The target, a recombinase family protein from Paracoccus, has this sequence: MTHFVIYTRIGFEDQGQPDLSPAAQMRDIDFLLQNYETEPVVIARHADQFVPEGEALTGIQTALTICRKHFAKLLVARLDRLPVAQLGYAPFFADPSVDLRVAVLPHATKTELSIHARLQAQERAFHARQAAINVETRAAKGRCRAFATETEDAQTADQVTQIVLPMRQRGATLRDIASALNRAGLMTSSGTAWRPAQVSRLLQLMK

The starting binder, a 68-residue minibinder, has this one: DEFSPYSLMFELFRAFYRFLRRRGLRRLSEEFLEAMLELLDEFETEGDDPEAFREGFLAIFRKFYREA

Folding the sequences together gives this model.
């Protein structure tokens, strides 16, 4: 007989992700338990749902206490359901009294799960940095759109920006950019062809 | 642009780590794991040089592949 403590977690950042709902987590967990080699016995179920930043995660703390006391396996649906940002890695991976299982990685060792968790954290950090860069790009695009909407519609401003930014990042000349805009059939607000001077003014506004 | 190198890095890590264990190369598998943990500790804080992280990962993988 193998004893399990089930832990689920959903935070505000997880809303709108159907694979992370408490029901989806339980489906993944039930699939592992139905296929477990020995008879599984669930001795406790604990959850942390929408716990505000800074408040204690009593669900995971209780689950860990029960696992240590009863020599039960800690079972989560997915690795990212462990609150490592709040508690660190040690309670889950360095504590020999905690026997971690992840339902969607049923054959992964605790060592492999440790590496996976750290790689996922690196991926999240990279995506957060990329999202910050994208916000600044969007702000620059919005400043370009504001310039255009004094005299033009917003759809035209988006089309112009989508041509101009990649070409400038490649080091294209103002003349090359003006030519690309004209080949795309885009016009200035006065209905004339783009010239290098107008591209230069546009680029200055996009700073 | 939808490419996620971290998913590939995990699968490469897992495949090679399991290969070493299946071959009975226990000491080599432990050294490989420790090298990966040291790399992760080095880059843990900000996610600000994913190219250097990827290159460090591949350098470790190539080193231990050669030794296997």
């Amino acid at each position: 007989m193998t004893h399990f403590v089930i832990y689920t977690r959903i935070g505000f950042e997880d809303q709108g992700q159907p694979d992370l709902s408490p029901a989806a987590q339980m489906r993944d967990i039930d699939f592992l338990l139905q296929n477990y080699e020995t008879e599984p016995v669930v001795i406790a179920r604990h959850a942390d749902q929408f716990v505000p930043e800074g408040e204690a995660l009593t669900g995971i703390q209780t689950a860990l206490t029960i696992c240590r006391k009863h020599f039960a396996k800690l079972l989560v649906a997915r690795l990212d359901r462990l609150p490592v940002a709040q508690l660190g890695y040690a309670p889950f991976f360095a504590d020999p009294s905690v026997d971690l299982r992840v339902a969607v990685l049923p054959h992964a060792t605790k060592t492999e799960l440790s590496i996976h968790a750290r790689l996922q954290a690196q991926e999240r950090a990279f995506h957060a940095r990329q999202a910050a860069i994208n916000v600044e790009t969007r702000a620059a695009k919005g400043r370009c759109r504001a310039f255009a909407t004094e005299t033009e519609d917003a759809q035209t401003a988006d089309q112009v920006t989508q041509i101009v930014l990649p070409m400038r990042q490649r080091g294209a000349t103002l003349r090359d950019i003006a030519s690309a805009l004209n080949r795309a059939g885009l016009m200035t607000s006065s209905g004339t062809a783009w010239r290098p001077a107008q591209v230069s003014r546009l680029l200055q506004l996009m700073k | 642009d939808e490419f996620s190198p971290y998913s590939l890095m995990f699968e490469l890590f897992r495949a090679f780590y399991r290969f070493l264990r299946r071959r009975g190369l226990r000491r080599l598998s432990e050294e490989f794991l420790e090298a990966m943990l040291e790399l992760l500790d080095e880059f843990e804080t900000e996610g600000d040089d994913p190219e250097a992280f990827r290159e460090g990962f591949l350098a470790i993988f190539r080193k231990f592949y050669r030794e296997a």

The site is a helical stretch of the target from T111 to R129, with the loop just before it. Mutations are always in the binder, and residues numbered above 68 are always the target's. All structures and binding outcomes here come from a prediction model, not from measurement. Each trial is compared with the template, the best design so far.

Q: The binder's L33, in helix 2, rests against the target's T111 and I115. What does L33A do?

A: It is expected to help, and joins the template. Alanine only grazes those residues, so the contacts do not explain the gain.

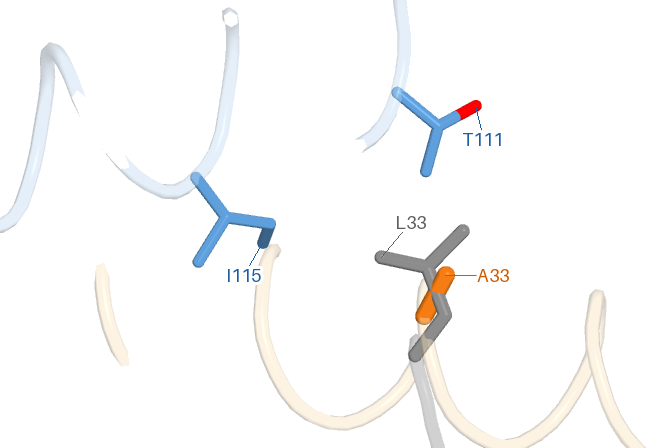
L33A beside T111 and I115, with the old side chain gray, the new one orange and target residues blue. In every panel, a dashed line is a polar contact in that particular model; the text goes by what most predictions agree on, which may be fewer bonds.

Q: G47, in a binder loop, brushes Q122, A125 and R129. What about G47Q?

A: The prediction hardly moves, and glycine stays. Glutamine only skims R129, apparently adding little.

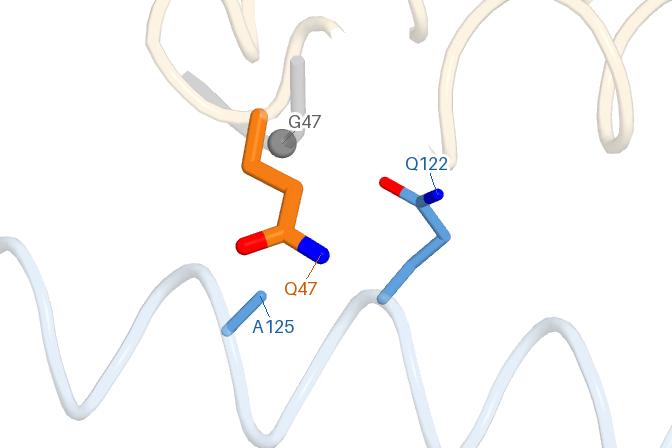
G47Q with the target's Q122 and A125.

Q: R18, in helix 1, lies against E112, forms a salt bridge with it and hydrogen-bonds to the backbone of H107. How does R18H fare?

A: The predicted effect is negative, so R18 is kept. Histidine touches and hydrogen-bonds to E112, but the salt bridge and H107 bond vanish. The pose shifts, parting the binder's Y17 from T111 and its L40 from L119. Histidine probably lacks the necessary reach and charge.

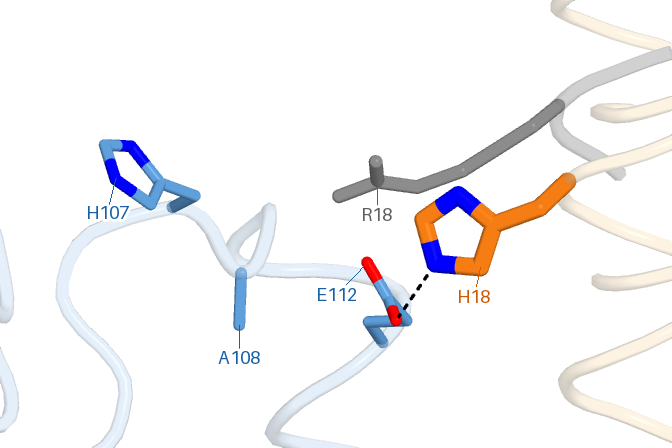
R18H with the target's H107, A108 and E112.

Q: What if that same arginine, linked to E112 and H107, undergoes R18F?

A: By the model, the binder is far less likely to bind, and the mutation is dropped. Phenylalanine touches E112 but offers neither charge nor a side-chain hydrogen bond, which may be why it fares worse than histidine.

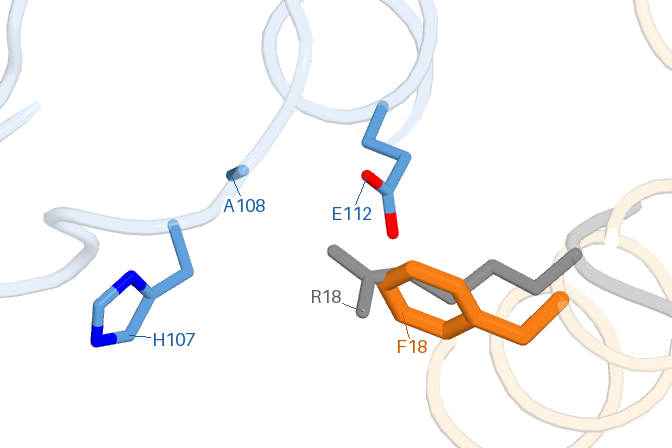
R18F with the target's H107, A108 and E112.

Q: In helix 2, F43 hydrogen-bonds to Q122 through its backbone, while E44 in this template only grazes Y89, R118 and Q122. What do F43S and E44I do together?

A: The pair is expected to help, and both are carried forward. S43 hydrogen-bonds to Q122, while I44 lies against R118 and Q122 and makes a backbone hydrogen bond to the latter. The binder's M9 gains L119 and L37 gains S114, though D48 leaves R129. Isoleucine may suit the carbon stems of these polar target residues, but neither mutation can be credited alone.

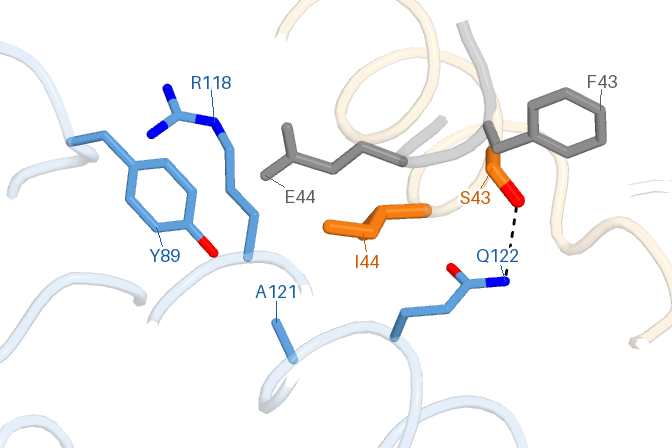
F43S and E44I near the target's Y89, R118, A121 and Q122.

Q: F10, in helix 1, covers E112, H116 and L119. What follows from F10L?

A: It is expected to hurt, and is not kept. Leucine holds H116 and L119 but misses E112. Although the binder's S4 now rests against E123, M9 loses L119, R14 loses E112 and R18 loses its H107 bond. In this template, the smaller side chain seems to loosen helix 1.

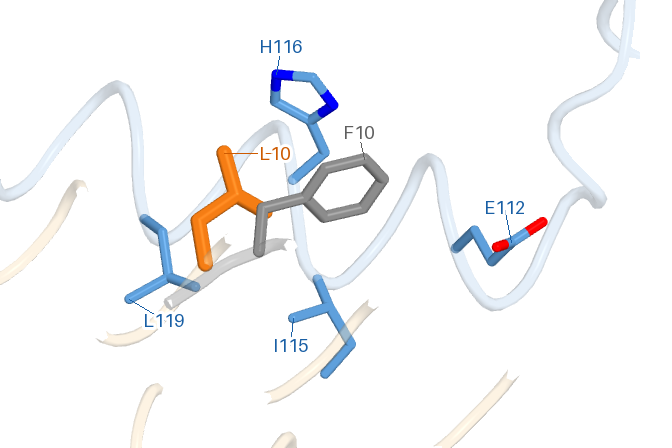
F10L with the target's E112, I115, H116 and L119.

Q: Y17, in helix 1, leans on T111 and E112. What does Y17W change?

A: The predicted effect is neutral, leaving tyrosine in place. Tryptophan keeps both contacts and reaches T109, so a larger ring seems to fit without adding much.

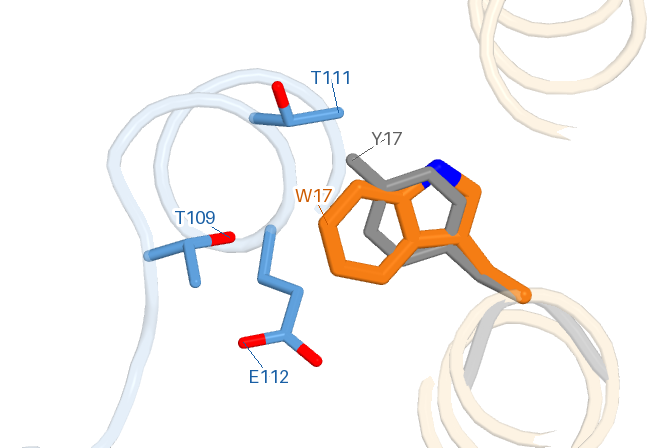
Y17W near the target's T109, T111 and E112, with the old binder laid onto the new pose.

Q: L37, in helix 2, meets S114, I115 and R118. How does L37I compare?

A: The model finds this binder more likely to bind, and it becomes the template. Isoleucine keeps I115 and R118 but gives up S114. Elsewhere, D48 gains a backbone hydrogen bond to R129 and F53 reaches Q122. Branching nearer the backbone may seat the helix better.

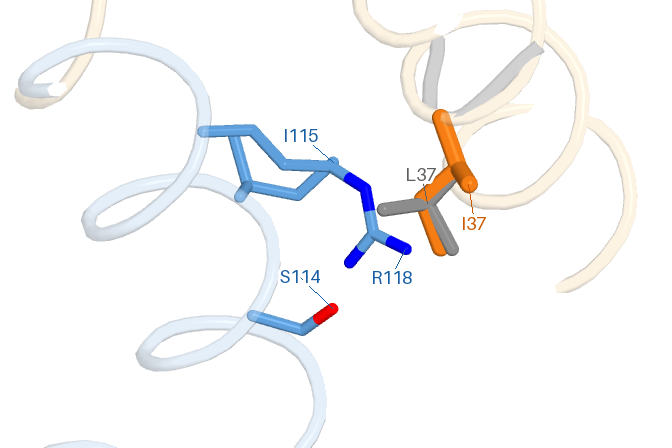
L37I with the target's S114, I115 and R118.

Q: F10 touches E112, H116 and L119, and L40, in helix 2, touches I115, R118 and L119. What happens with F10H and L40I?

A: The predicted effect is strongly negative, and both are discarded. The model cannot place the binder reliably, so there are no new contacts to read. A polar histidine may sit poorly against L119, but this trial cannot separate the mutations.

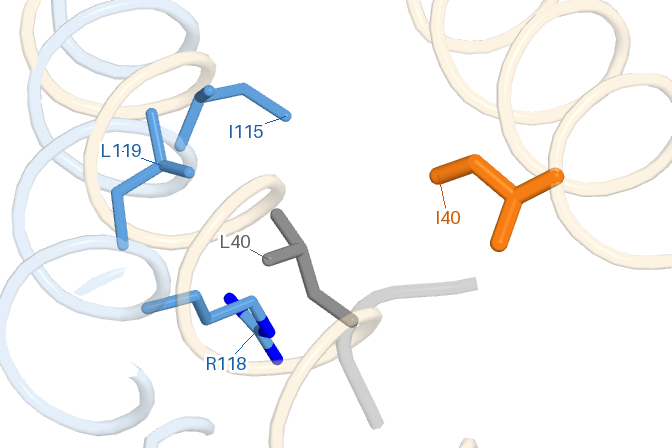
L40I near the target's I115, R118 and L119, with the variant laid onto the earlier design's pose.

Q: With I37 now in the template, F10 still spans E112, H116 and L119. What does F10L do here?

A: This time the prediction is about level, and F10 remains. Leucine again misses E112, and the bonds from R18 to H107 and D48 to R129 disappear. The contacts leave the milder outcome unexplained, but a mutation's cost can evidently depend on its template.

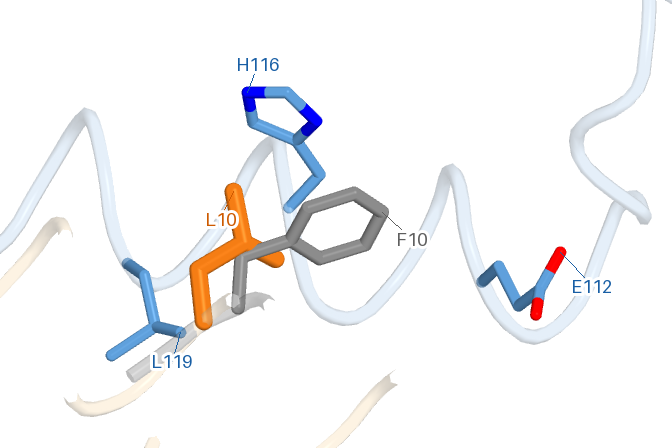
F10L with the target's E112, H116 and L119.

Q: The loop residue G47 now just brushes R129. What comes of G47M?

A: It is expected to make little difference, and is set aside. Methionine finds no lasting contact. The binder's M36 gains I115, and D48 trades its backbone bond to R129 for a salt bridge, while S43 loses its Q122 bond and P50 leaves F126. These shifts may cancel.

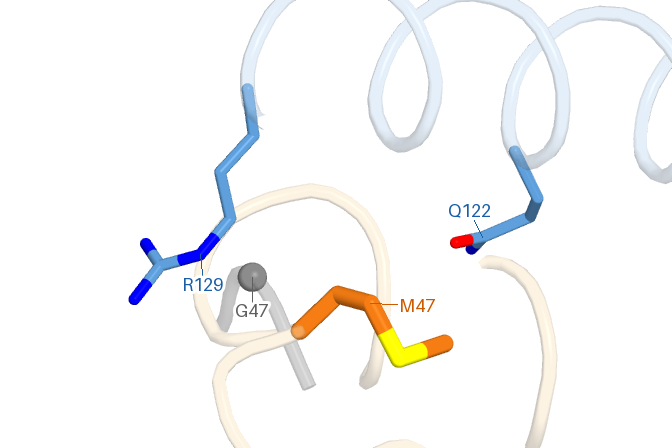
G47M with the target's Q122 and R129.

Q: F13, in helix 1, sits against E112 and I115. What is the effect of F13M?

A: It is expected to hurt badly, so F13 stays. Methionine keeps only I115. Farther away, S43 and F53 lose Q122, and D48 loses its R129 bond. The rigid ring probably braces the interface in a way a flexible chain cannot.

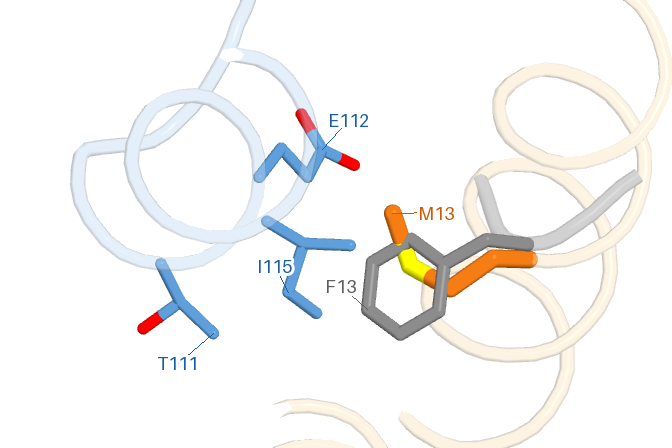
F13M with the target's T111, E112 and I115.

Q: L40 contacts I115, R118 and L119, while its neighbor D41 lies against R118 and forms a salt bridge with it. What about L40I with D41E?

A: The binder is about as likely to bind, by the model, and neither is adopted. I40 keeps R118 and L119 but loses I115, and E41 preserves the salt bridge. I44 gains A121 as M9 loses L119. Retaining a hydrophobic residue beside an acidic one seems sufficient.

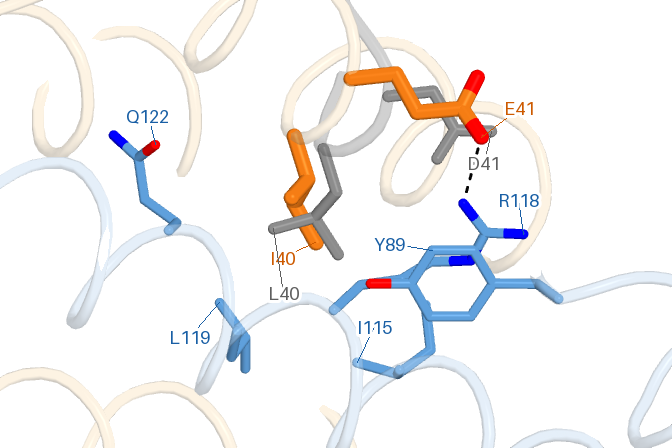
L40I and D41E near the target's Y89, I115, R118, L119 and Q122.

Q: D48, in the loop, has a backbone hydrogen bond to R129. How does D48S fare?

A: No clear effect is predicted, and aspartate stays. Serine only skims Q122; the R129 bond goes, as does the bond from S43 to Q122. Neither appears essential.

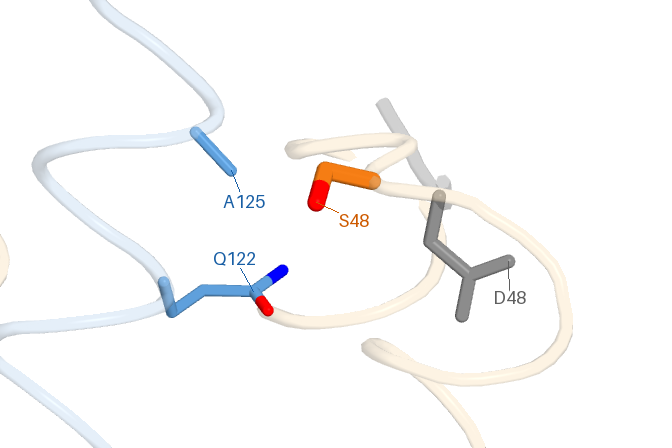
D48S with the target's Q122 and A125.

Q: F10 lies across E112, H116 and L119, and G47 grazes R129. What do F10H and G47Q do together?

A: By the model, binding becomes far less likely, and the template stands. No dependable pose emerges. G47Q was neutral in an earlier template and L40I was tolerated alongside D41E, so suspicion falls on F10H in both of its pairings, though it is not tested alone.

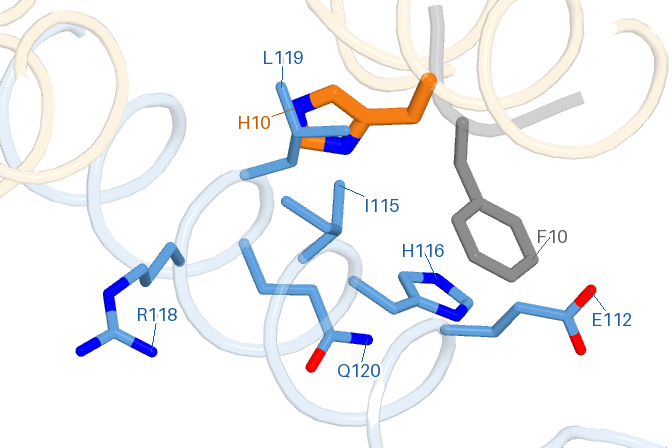
F10H near the target's E112, I115, H116 and L119, with the variant laid onto the earlier design's pose.

Q: E30, in helix 2, makes glancing contact with T111. What does E30Q do?

A: The predicted effect is negligible, and E30 is retained. Glutamine has no persistent target contact, suggesting that charge matters little at this edge.

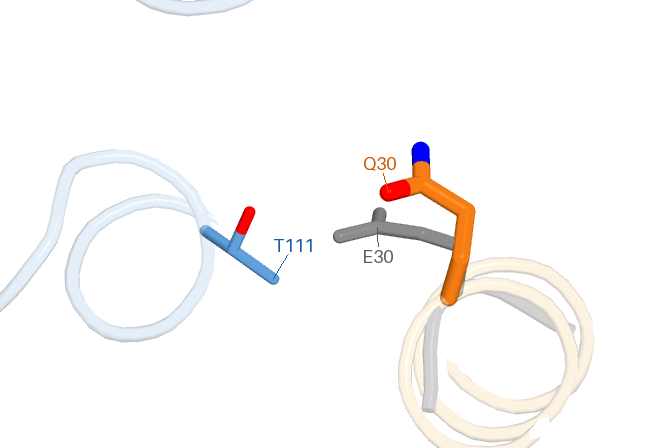
E30Q with the target's T111.

Q: F53, in helix 3, presses against L119 and Q122. What results from F53L?

A: The predicted effect is positive, and the template takes it up. Leucine keeps only Q122, but L40 gains a backbone hydrogen bond to Q122 and I44 reaches A121 and A125. The bonds from S4 to E123 and S43 to Q122 are lost. Less bulk may let helix 2 settle closer to the target.

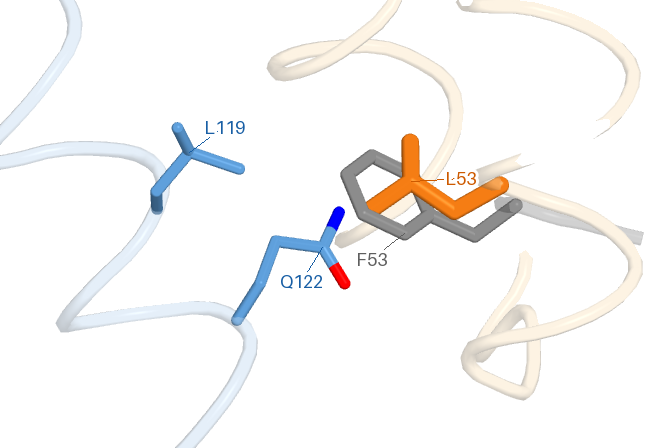
F53L with the target's L119 and Q122.

Q: In this template, F10 again contacts E112, H116 and L119. How does F10Y compare?

A: It is expected neither to help nor to hurt, so F10 stays. Tyrosine holds H116 and L119 but not E112. S4 regains its E123 bond, while I44 loses A121 and A125. A hydroxyl seems tolerable when the large ring remains.

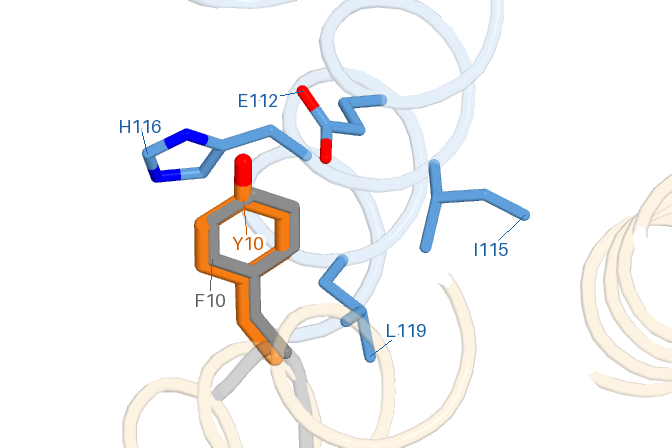
F10Y with the target's E112, I115, H116 and L119.

The best design carries L33A, L37I, F43S, E44I and F53L. It has a confidently modelled interface and is predicted to be far more likely to bind than the start. Its sequence is: DEFSPYSLMFELFRAFYRFLRRRGLRRLSEEFAEAMIELLDESITEGDDPEALREGFLAIFRKFYREA

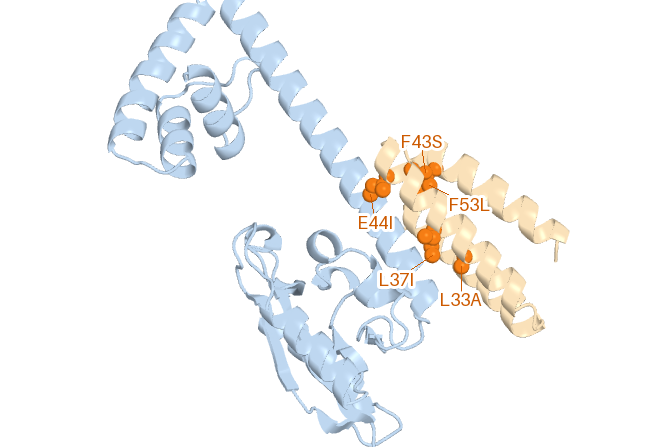
The final complex, with the target pale blue, the binder pale orange and side chains that differ from the start as orange spheres.

Against this target, the predictions favor a binder that covers I115 and L119 with hydrophobic side chains and meets E112 and R118 with opposite charges. In helix 1, they favor arginine at 18 for E112 and the H107 backbone, phenylalanine at 13 for E112 and I115, and an aromatic residue at 17 beside T111. Position 10, over H116 and L119, suits phenylalanine or tyrosine, with leucine less dependable.

In helix 2, they favor alanine at 33, isoleucine at 37, an aliphatic residue at 40 and an acid at 41 facing R118. Serine at 43 with isoleucine at 44, and leucine at 53 in helix 3, suit the region around Q122. The mutations tried at 30, 47 and 48 offer no predicted gain. The changes to avoid, by the model, are histidine or phenylalanine at 18, methionine at 13 and probably histidine at 10.